Substitutions in a minibinder for succinate dehydrogenase assembly factor 2

The surface covered by the starting binder includes a patch of helix and loop, where acidic side chains and lysines lie among a methionine, a tryptophan and a tyrosine, along with a stretch near the amino terminus. It belongs to mitochondrial succinate dehydrogenase assembly factor 2 from Spirurina. All structures and binding outcomes here are computed, not measured.

Target sequence: MRPHSRMLSGLGRFYSSTAVERTGEETEALRARLLYQSKKRGILENDIIIGGFAEEALSGMSREELLEYDSVINGEHMEWDLFYFMSGKKEPPKELQESAVFRRIRDYVKQKSVDVKP

Starting binder, 92 residues: GMSLLQAMLQAAADYLEENVKDEALAEQIGNLFENELEDLFGEAERKGDPSLVNMQSLRRAADKVANKLKTEEQRDIVSKIYQRKLALLKAQ

Folding the sequences together gives this model.
Amino acid sequence: MRPHSRMLSGLGRFYSSTAVERTGEETEALRARLLYQSKKRGILENDIIIGGFAEEALSGMSREELLEYDSVINGEHMEWDLFYFMSGKKEPPKELQESAVFRRIRDYVKQKSVDVKP
Amino acid sequence: GMSLLQAMLQAAADYLEENVKDEALAEQIGNLFENELEDLFGEAERKGDPSLVNMQSLRRAADKVANKLKTEEQRDIVSKIYQRKLALLKAQ
Repeated sequence: MRPHSRMLSGLGRFYSSTAVERTGEETEALRARLLYQSKKRGILENDIIIGGFAEEALSGMSREELLEYDSVINGEHMEWDLFYFMSGKKEPPKELQESAVFRRIRDYVKQKSVDVKP
Repeated sequence: GMSLLQAMLQAAADYLEENVKDEALAEQIGNLFENELEDLFGEAERKGDPSLVNMQSLRRAADKVANKLKTEEQRDIVSKIYQRKLALLKAQ
């Protein structure tokens, strides 16, 4: 049996989705928005990891770094996938592997991990 | 082209039918998607602001679906649905 979709019965009222870029955003507004968004991820693991990283790192980022950070945390990856990539449980895709900002987040997480030496 | 909302609904319906043999689980995940998307669409309607339905808010809706599931395997179904939605949009 196919899942029933109640949403399709109201098709005449569907809004067309648009991508809204935050053009013209001033650098300090961008920094403040990213700090806020870093603390409001929606899973506790990422509130802690991304929020904690942001508190340490965002004040020192250039605009270029902030834009890269924006693309990492607000890009195409779901929160659980980001957690798996940041914690090393799953191999991150090539674009995240090549991101200097993502590597900084990975380093932050590694510094918080338990040392397994005897 | 296909709207963001239509792509999400299409991806969910197709993936669940093709890959989830447990009908109760498929129905549960389908209902969760419908509820979260209806909440988002309803907010956009009430505020008269169609831009509230966008790539980020749809990602958050999918995250909310995943957060209501208990196992990594179940949450992976949501991730696969989301990835199929992205592929549908990129193909247009």

Each candidate is made from, and compared with, the best design so far, called the incumbent. Substitutions always refer to the binder.

What happens when D63H in helix 3 is combined with S79N in helix 4?

Result: The candidate ranks far lower than the starting design. Binder D63 originally touches target M78 and hydrogen-bonds to the backbone of target E79, while binder S79 hydrogen-bonds to target D81. Larger side chains may disturb these bonds, but the candidate cannot be placed reliably.

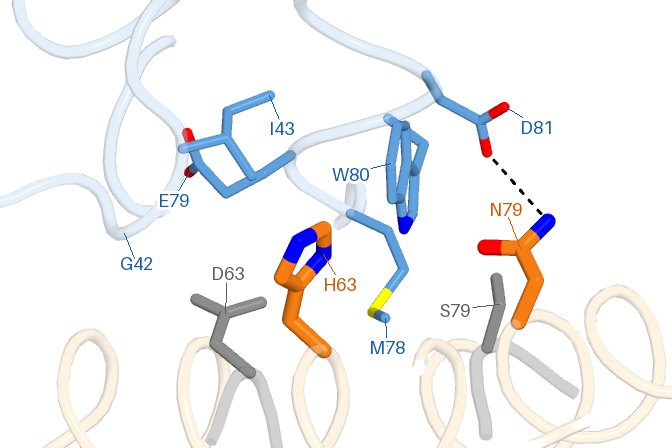
D63H and S79N near target M78, E79 and D81, with old side chains gray, new ones orange and target residues blue. The close-ups each come from a single predicted structure, whose polar contacts are dashed; the text counts only contacts that most of the models share.

How do two phenylalanines fare, E45F in helix 2 and S79F?

Result: They score far below the incumbent, with no dependable binding geometry. Binder E45 has no lasting target contact to lose, whereas phenylalanine cannot reproduce the serine's bond to target D81. That makes S79F the likelier cause, though neither substitution is tested alone.

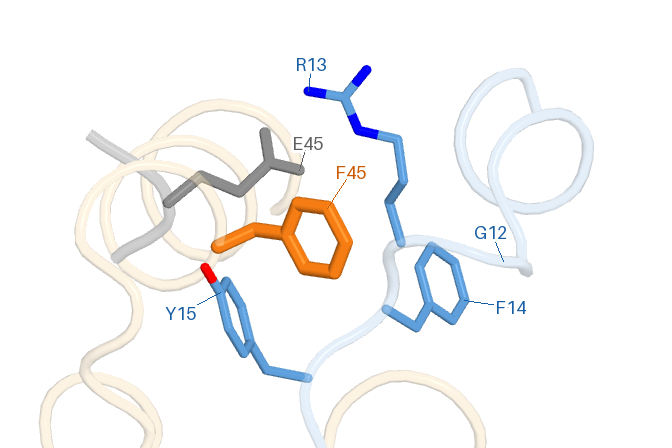
E45F, overlaid on the earlier pose, near target R13, F14 and Y15.

What follows from D63R with S79I?

Result: This pair also ranks far lower, and its placement is uncertain. Arginine might seem suited to the acidic target E79, but the aspartate bonds to that residue's backbone, a role arginine may not fill. Isoleucine also lacks the hydroxyl that reaches target D81.

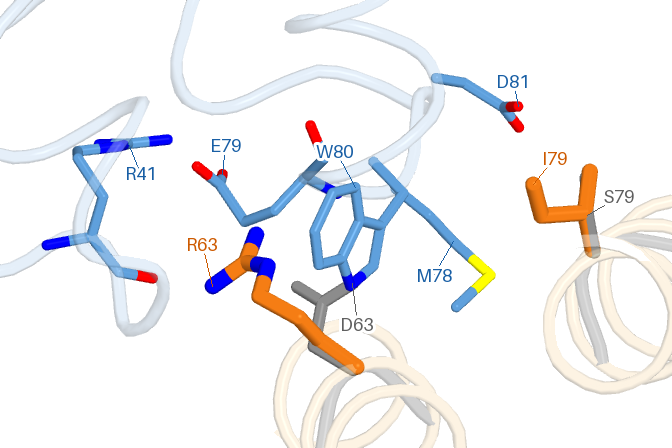
D63R and S79I, overlaid on the earlier pose, near target M78, E79 and D81.

Where do L58A in helix 3 and E72F in helix 4 leave the design?

Result: It scores far above the start and becomes the incumbent, carrying both substitutions forward. Where glutamate touched only target Y84, phenylalanine lies against target Y84, K89 and K90, plausibly suiting the tyrosine ring and the lysines' hydrocarbon stems. The binder shifts, so that its R59 meets target M78, its A66 meets target W80 and its R75 hydrogen-bonds to target Y84. Binder position 58 has no stable contact either way, although an indirect contribution is possible.

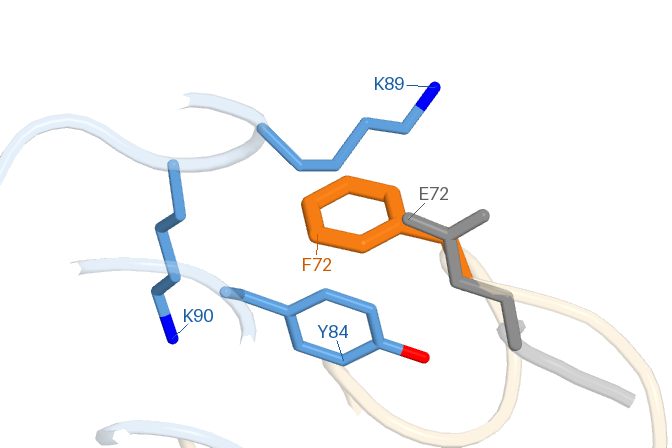
E72F beside target Y84, K89 and K90.

What is the effect of F41L in helix 2 with V78R in helix 4?

Result: The ranking is far lower, and no trustworthy complex emerges. Binder F41, initially against target F14 and Y15, has no persistent contact in the incumbent. Binder V78 rests on target M78, so a long, charged arginine probably suits that nonpolar site poorly.

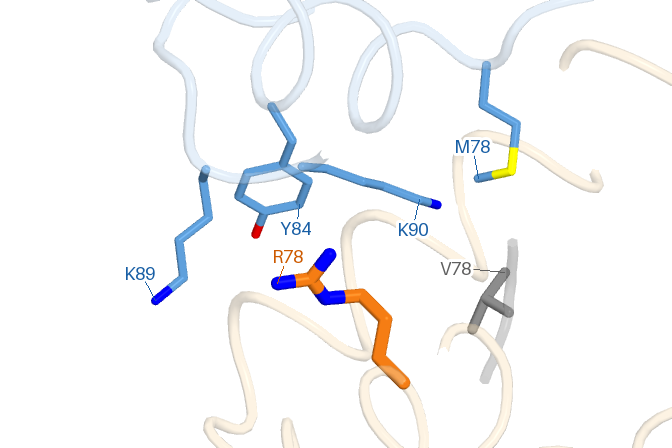
V78R, overlaid on the earlier pose, near target M78, Y84 and K90.

How does A13F in helix 1 perform alongside R75P in helix 4?

Result: The candidate scores far below the incumbent and has no reliable placement. Binder A13 makes no regular target contact, but binder R75 lies against target W80 and bonds to target Y84. Proline removes that side chain and may also distort the helix.

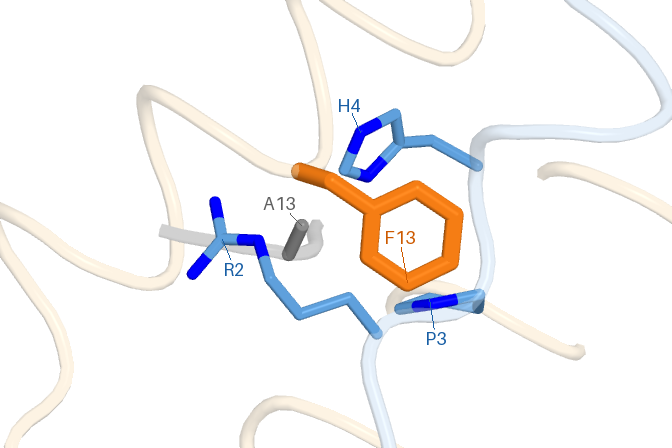
A13F, overlaid on the earlier pose, near target R2, P3 and H4.

What if two arginines are replaced, through R59K in helix 3 and R75H?

Result: The design ranks higher, and both substitutions join the incumbent. Binder H75 preserves the contacts with target W80 and Y84, including the hydrogen bond to the tyrosine. Binder K59 keeps a backbone bond to target H77 and now touches target E76, while giving up a salt bridge to target E79, a backbone bond to target G75 and contact with target M78. The binder shifts, and its A66 eases away from target W80. Lysine avoids the arginine's close approach to the positive target R41, which may help, but credit cannot be divided between the substitutions.

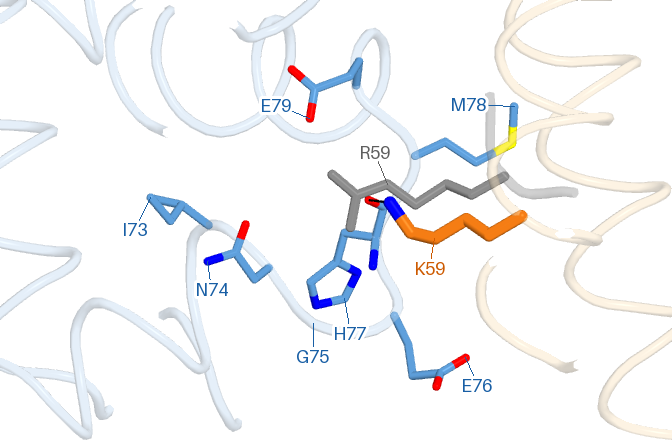
R59K beside target G75, E76, H77 and E79.

How do Q56N and D63K, both in helix 3, compare?

Result: They score far below the incumbent. Binder position 56 loses only a glancing contact with target N74 and G75. Binder K63 still touches target E79 but loses the backbone bond and the contact with target M78. Binder V78 also leaves that methionine, and binder Y82 loses its backbone bond to target E76. Complementary charge apparently cannot replace this close fit.

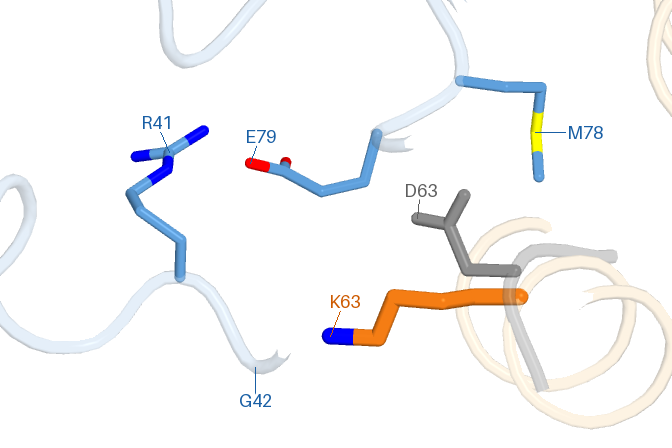
D63K near target R41, M78 and E79.

What comes of S79N with L86F, both in helix 4?

Result: The candidate ranks far lower. Binder S79 hydrogen-bonds to both target D81 and K90; in a shifted pose, asparagine keeps only the bond to D81 and touches target M78. Binder position 86 merely grazes target E76 before and after. The small serine may be better at bridging the two charged residues.

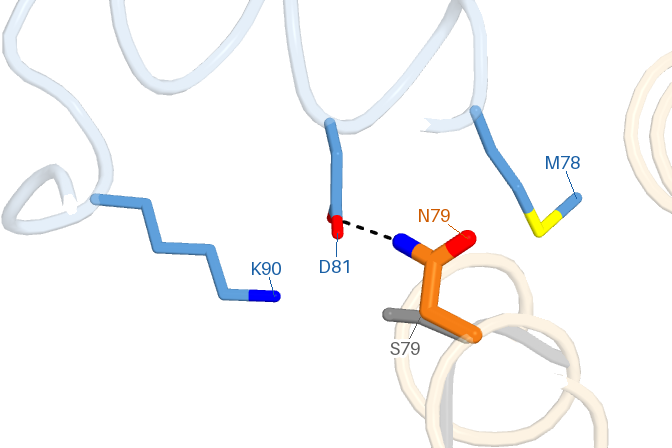
S79N near target M78, D81 and K90, with the old binder overlaid on the new pose.

What happens when helix 3 gains hydrophobic surface through Q56L and A66V?

Result: The design scores below the incumbent. Leucine loses the glutamine's faint contact with target N74 and G75. Valine sits more firmly against target W80 than alanine does, and binder D63 gains a bond to that tryptophan's backbone. These mostly added contacts do not explain the decline.

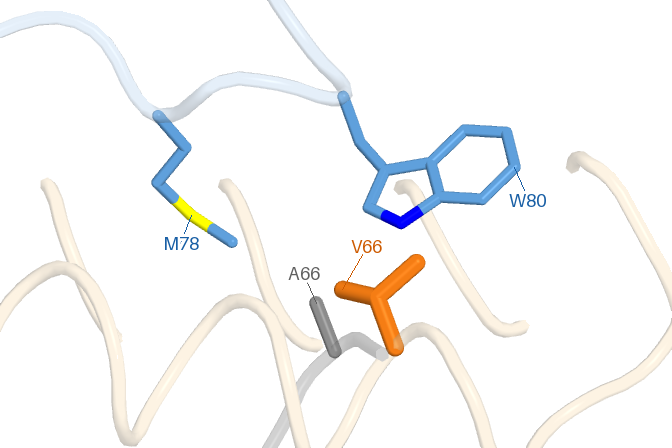
A66V beside target M78 and W80.

How does helix 4 respond to the longer side chains of D76E and V78M?

Result: The candidate ranks about level, so the incumbent stays. The new glutamate keeps the salt bridge to target K90 but approaches the like-charged target D81, and the new methionine retains contact with target M78. Binder K59 gains a salt bridge to target E79, while binder D63 leaves target M78. Gains and losses may cancel.

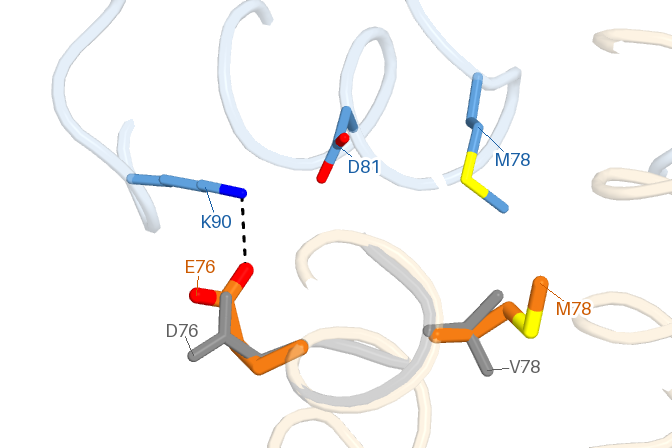
D76E and V78M beside target M78, D81 and K90.

What if F72E and H75R restore two starting residues?

Result: This combination scores far below the incumbent. Glutamate touches target Y84 but loses target K89, while arginine keeps target W80 but loses both contact and hydrogen bond with Y84. Since binder R75 made that bond earlier alongside F72, the phenylalanine may help position its neighbor.

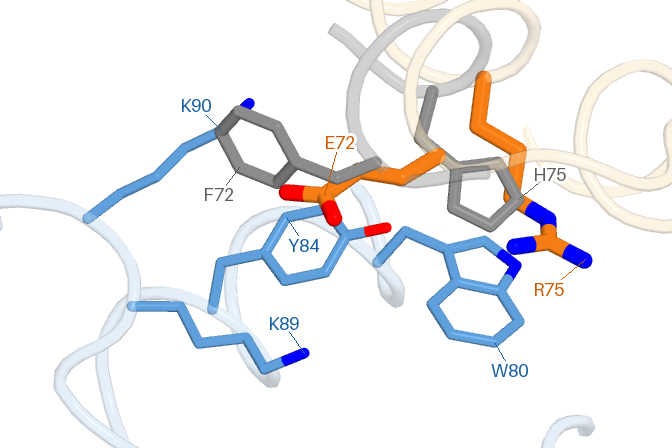
F72E and H75R near target W80, Y84 and K89.

How do the conservative substitutions D63E and F72L fare?

Result: Together they rank lower. Both new side chains keep their predecessors' contacts, but the binder shifts, bringing its E63 near the negative charge of target E79 and its D76 near target D81. Binder Y82 also loses its backbone bond to target E76. Repulsion or the missing aromatic ring could be responsible.

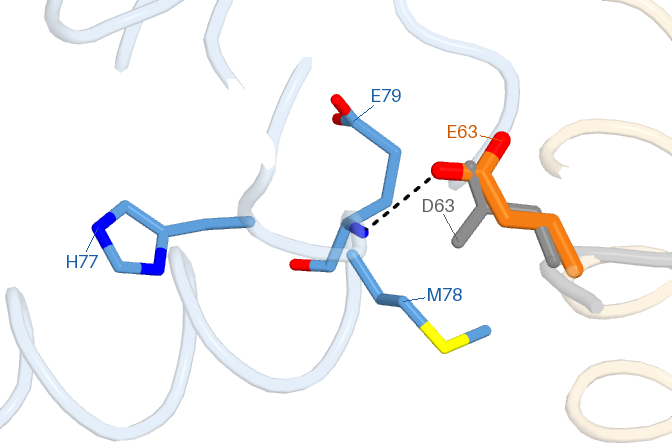
D63E beside target H77, M78 and E79.

What does F72H do in combination with D76A?

Result: The pair scores below the incumbent. Histidine stays against target Y84 but no longer reaches target K89, and alanine forfeits the salt bridge to target K90. Either loss could weaken predicted binding along this loop.

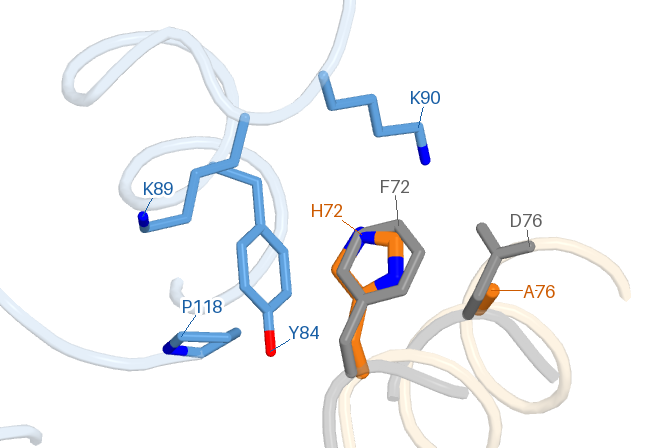
F72H and D76A near target Y84, K89 and K90.

Where does a candidate with two new tyrosines, K59Y and F72Y, stand?

Result: It ranks far lower, and its position on the target is unresolved. A rigid ring may be unable to copy the lysine's bond to the backbone of target H77. The added hydroxyl at binder position 72, beside target Y84 and K89, cannot be judged separately.

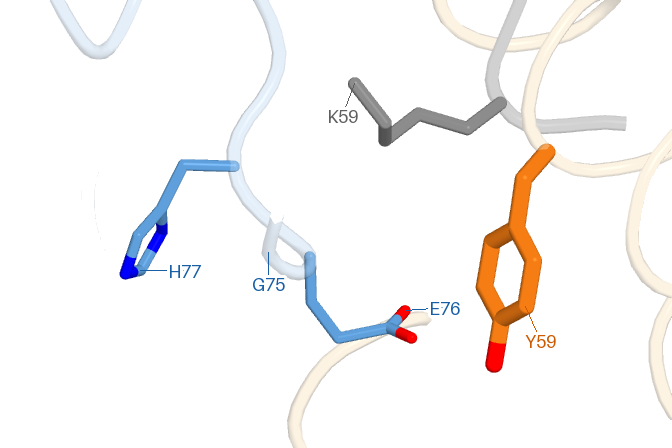
K59Y, overlaid on the earlier pose, near target G75, E76 and H77.

What is the outcome of F72D with Y82K in helix 4?

Result: The candidate scores far below the incumbent, without a credible bound arrangement. Charged residues replace two rings, binder F72 against target Y84 and K89, and binder Y82 against target M78 and bonded to the backbone of target E76. Losing these supports plausibly unseats the helix.

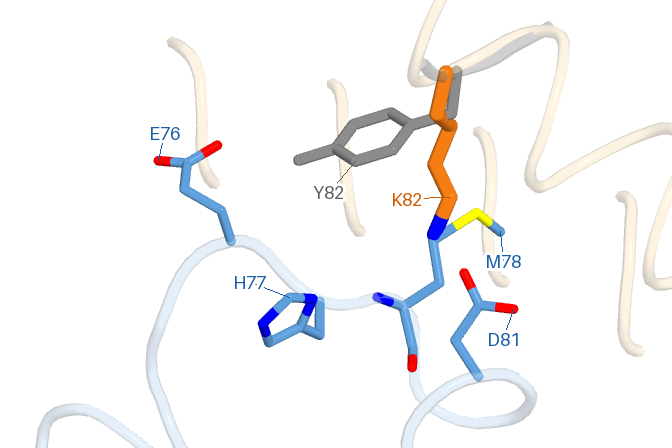
Y82K, overlaid on the earlier pose, near target E76, M78 and D81.

The best design overall carries L58A, R59K, E72F and R75H. It ranks far higher than the start, and its interface is predicted with confidence.

Final sequence: GMSLLQAMLQAAADYLEENVKDEALAEQIGNLFENELEDLFGEAERKGDPSLVNMQSAKRAADKVANKLKTFEQHDIVSKIYQRKLALLKAQ

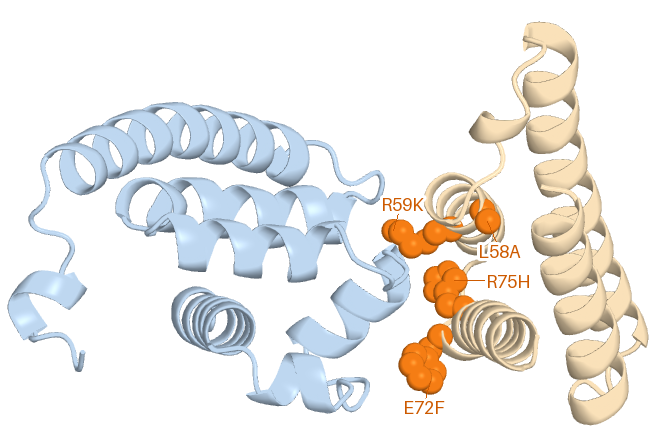
The final complex, with the target pale blue, the binder pale orange and the side chains changed by L58A, R59K, E72F and R75H as orange spheres.

The predictions favor a binder whose helices 3 and 4 cover the target from E76 to K90, with no lasting hold on the amino-terminal stretch. Around target M78, they favor nonpolar surface from binder A62, V78 and Y82, with methionine apparently tolerated in place of the valine. Against target W80, Y84 and K89, they favor the rings of binder H75 and F72.

The favored polar contacts are specific: binder K59, D63 and Y82 bond to the target backbone, binder N67 bonds to target W80, a small S79 bridges target D81 and K90, and an acid at binder position 76 pairs with target K90. Because substitutions come in pairs, individual warnings remain inferences. The predictions argue against replacing binder D63, enlarging S79, placing charge at binder positions 72, 78 or 82, and putting tyrosine at 59 or proline in helix 4.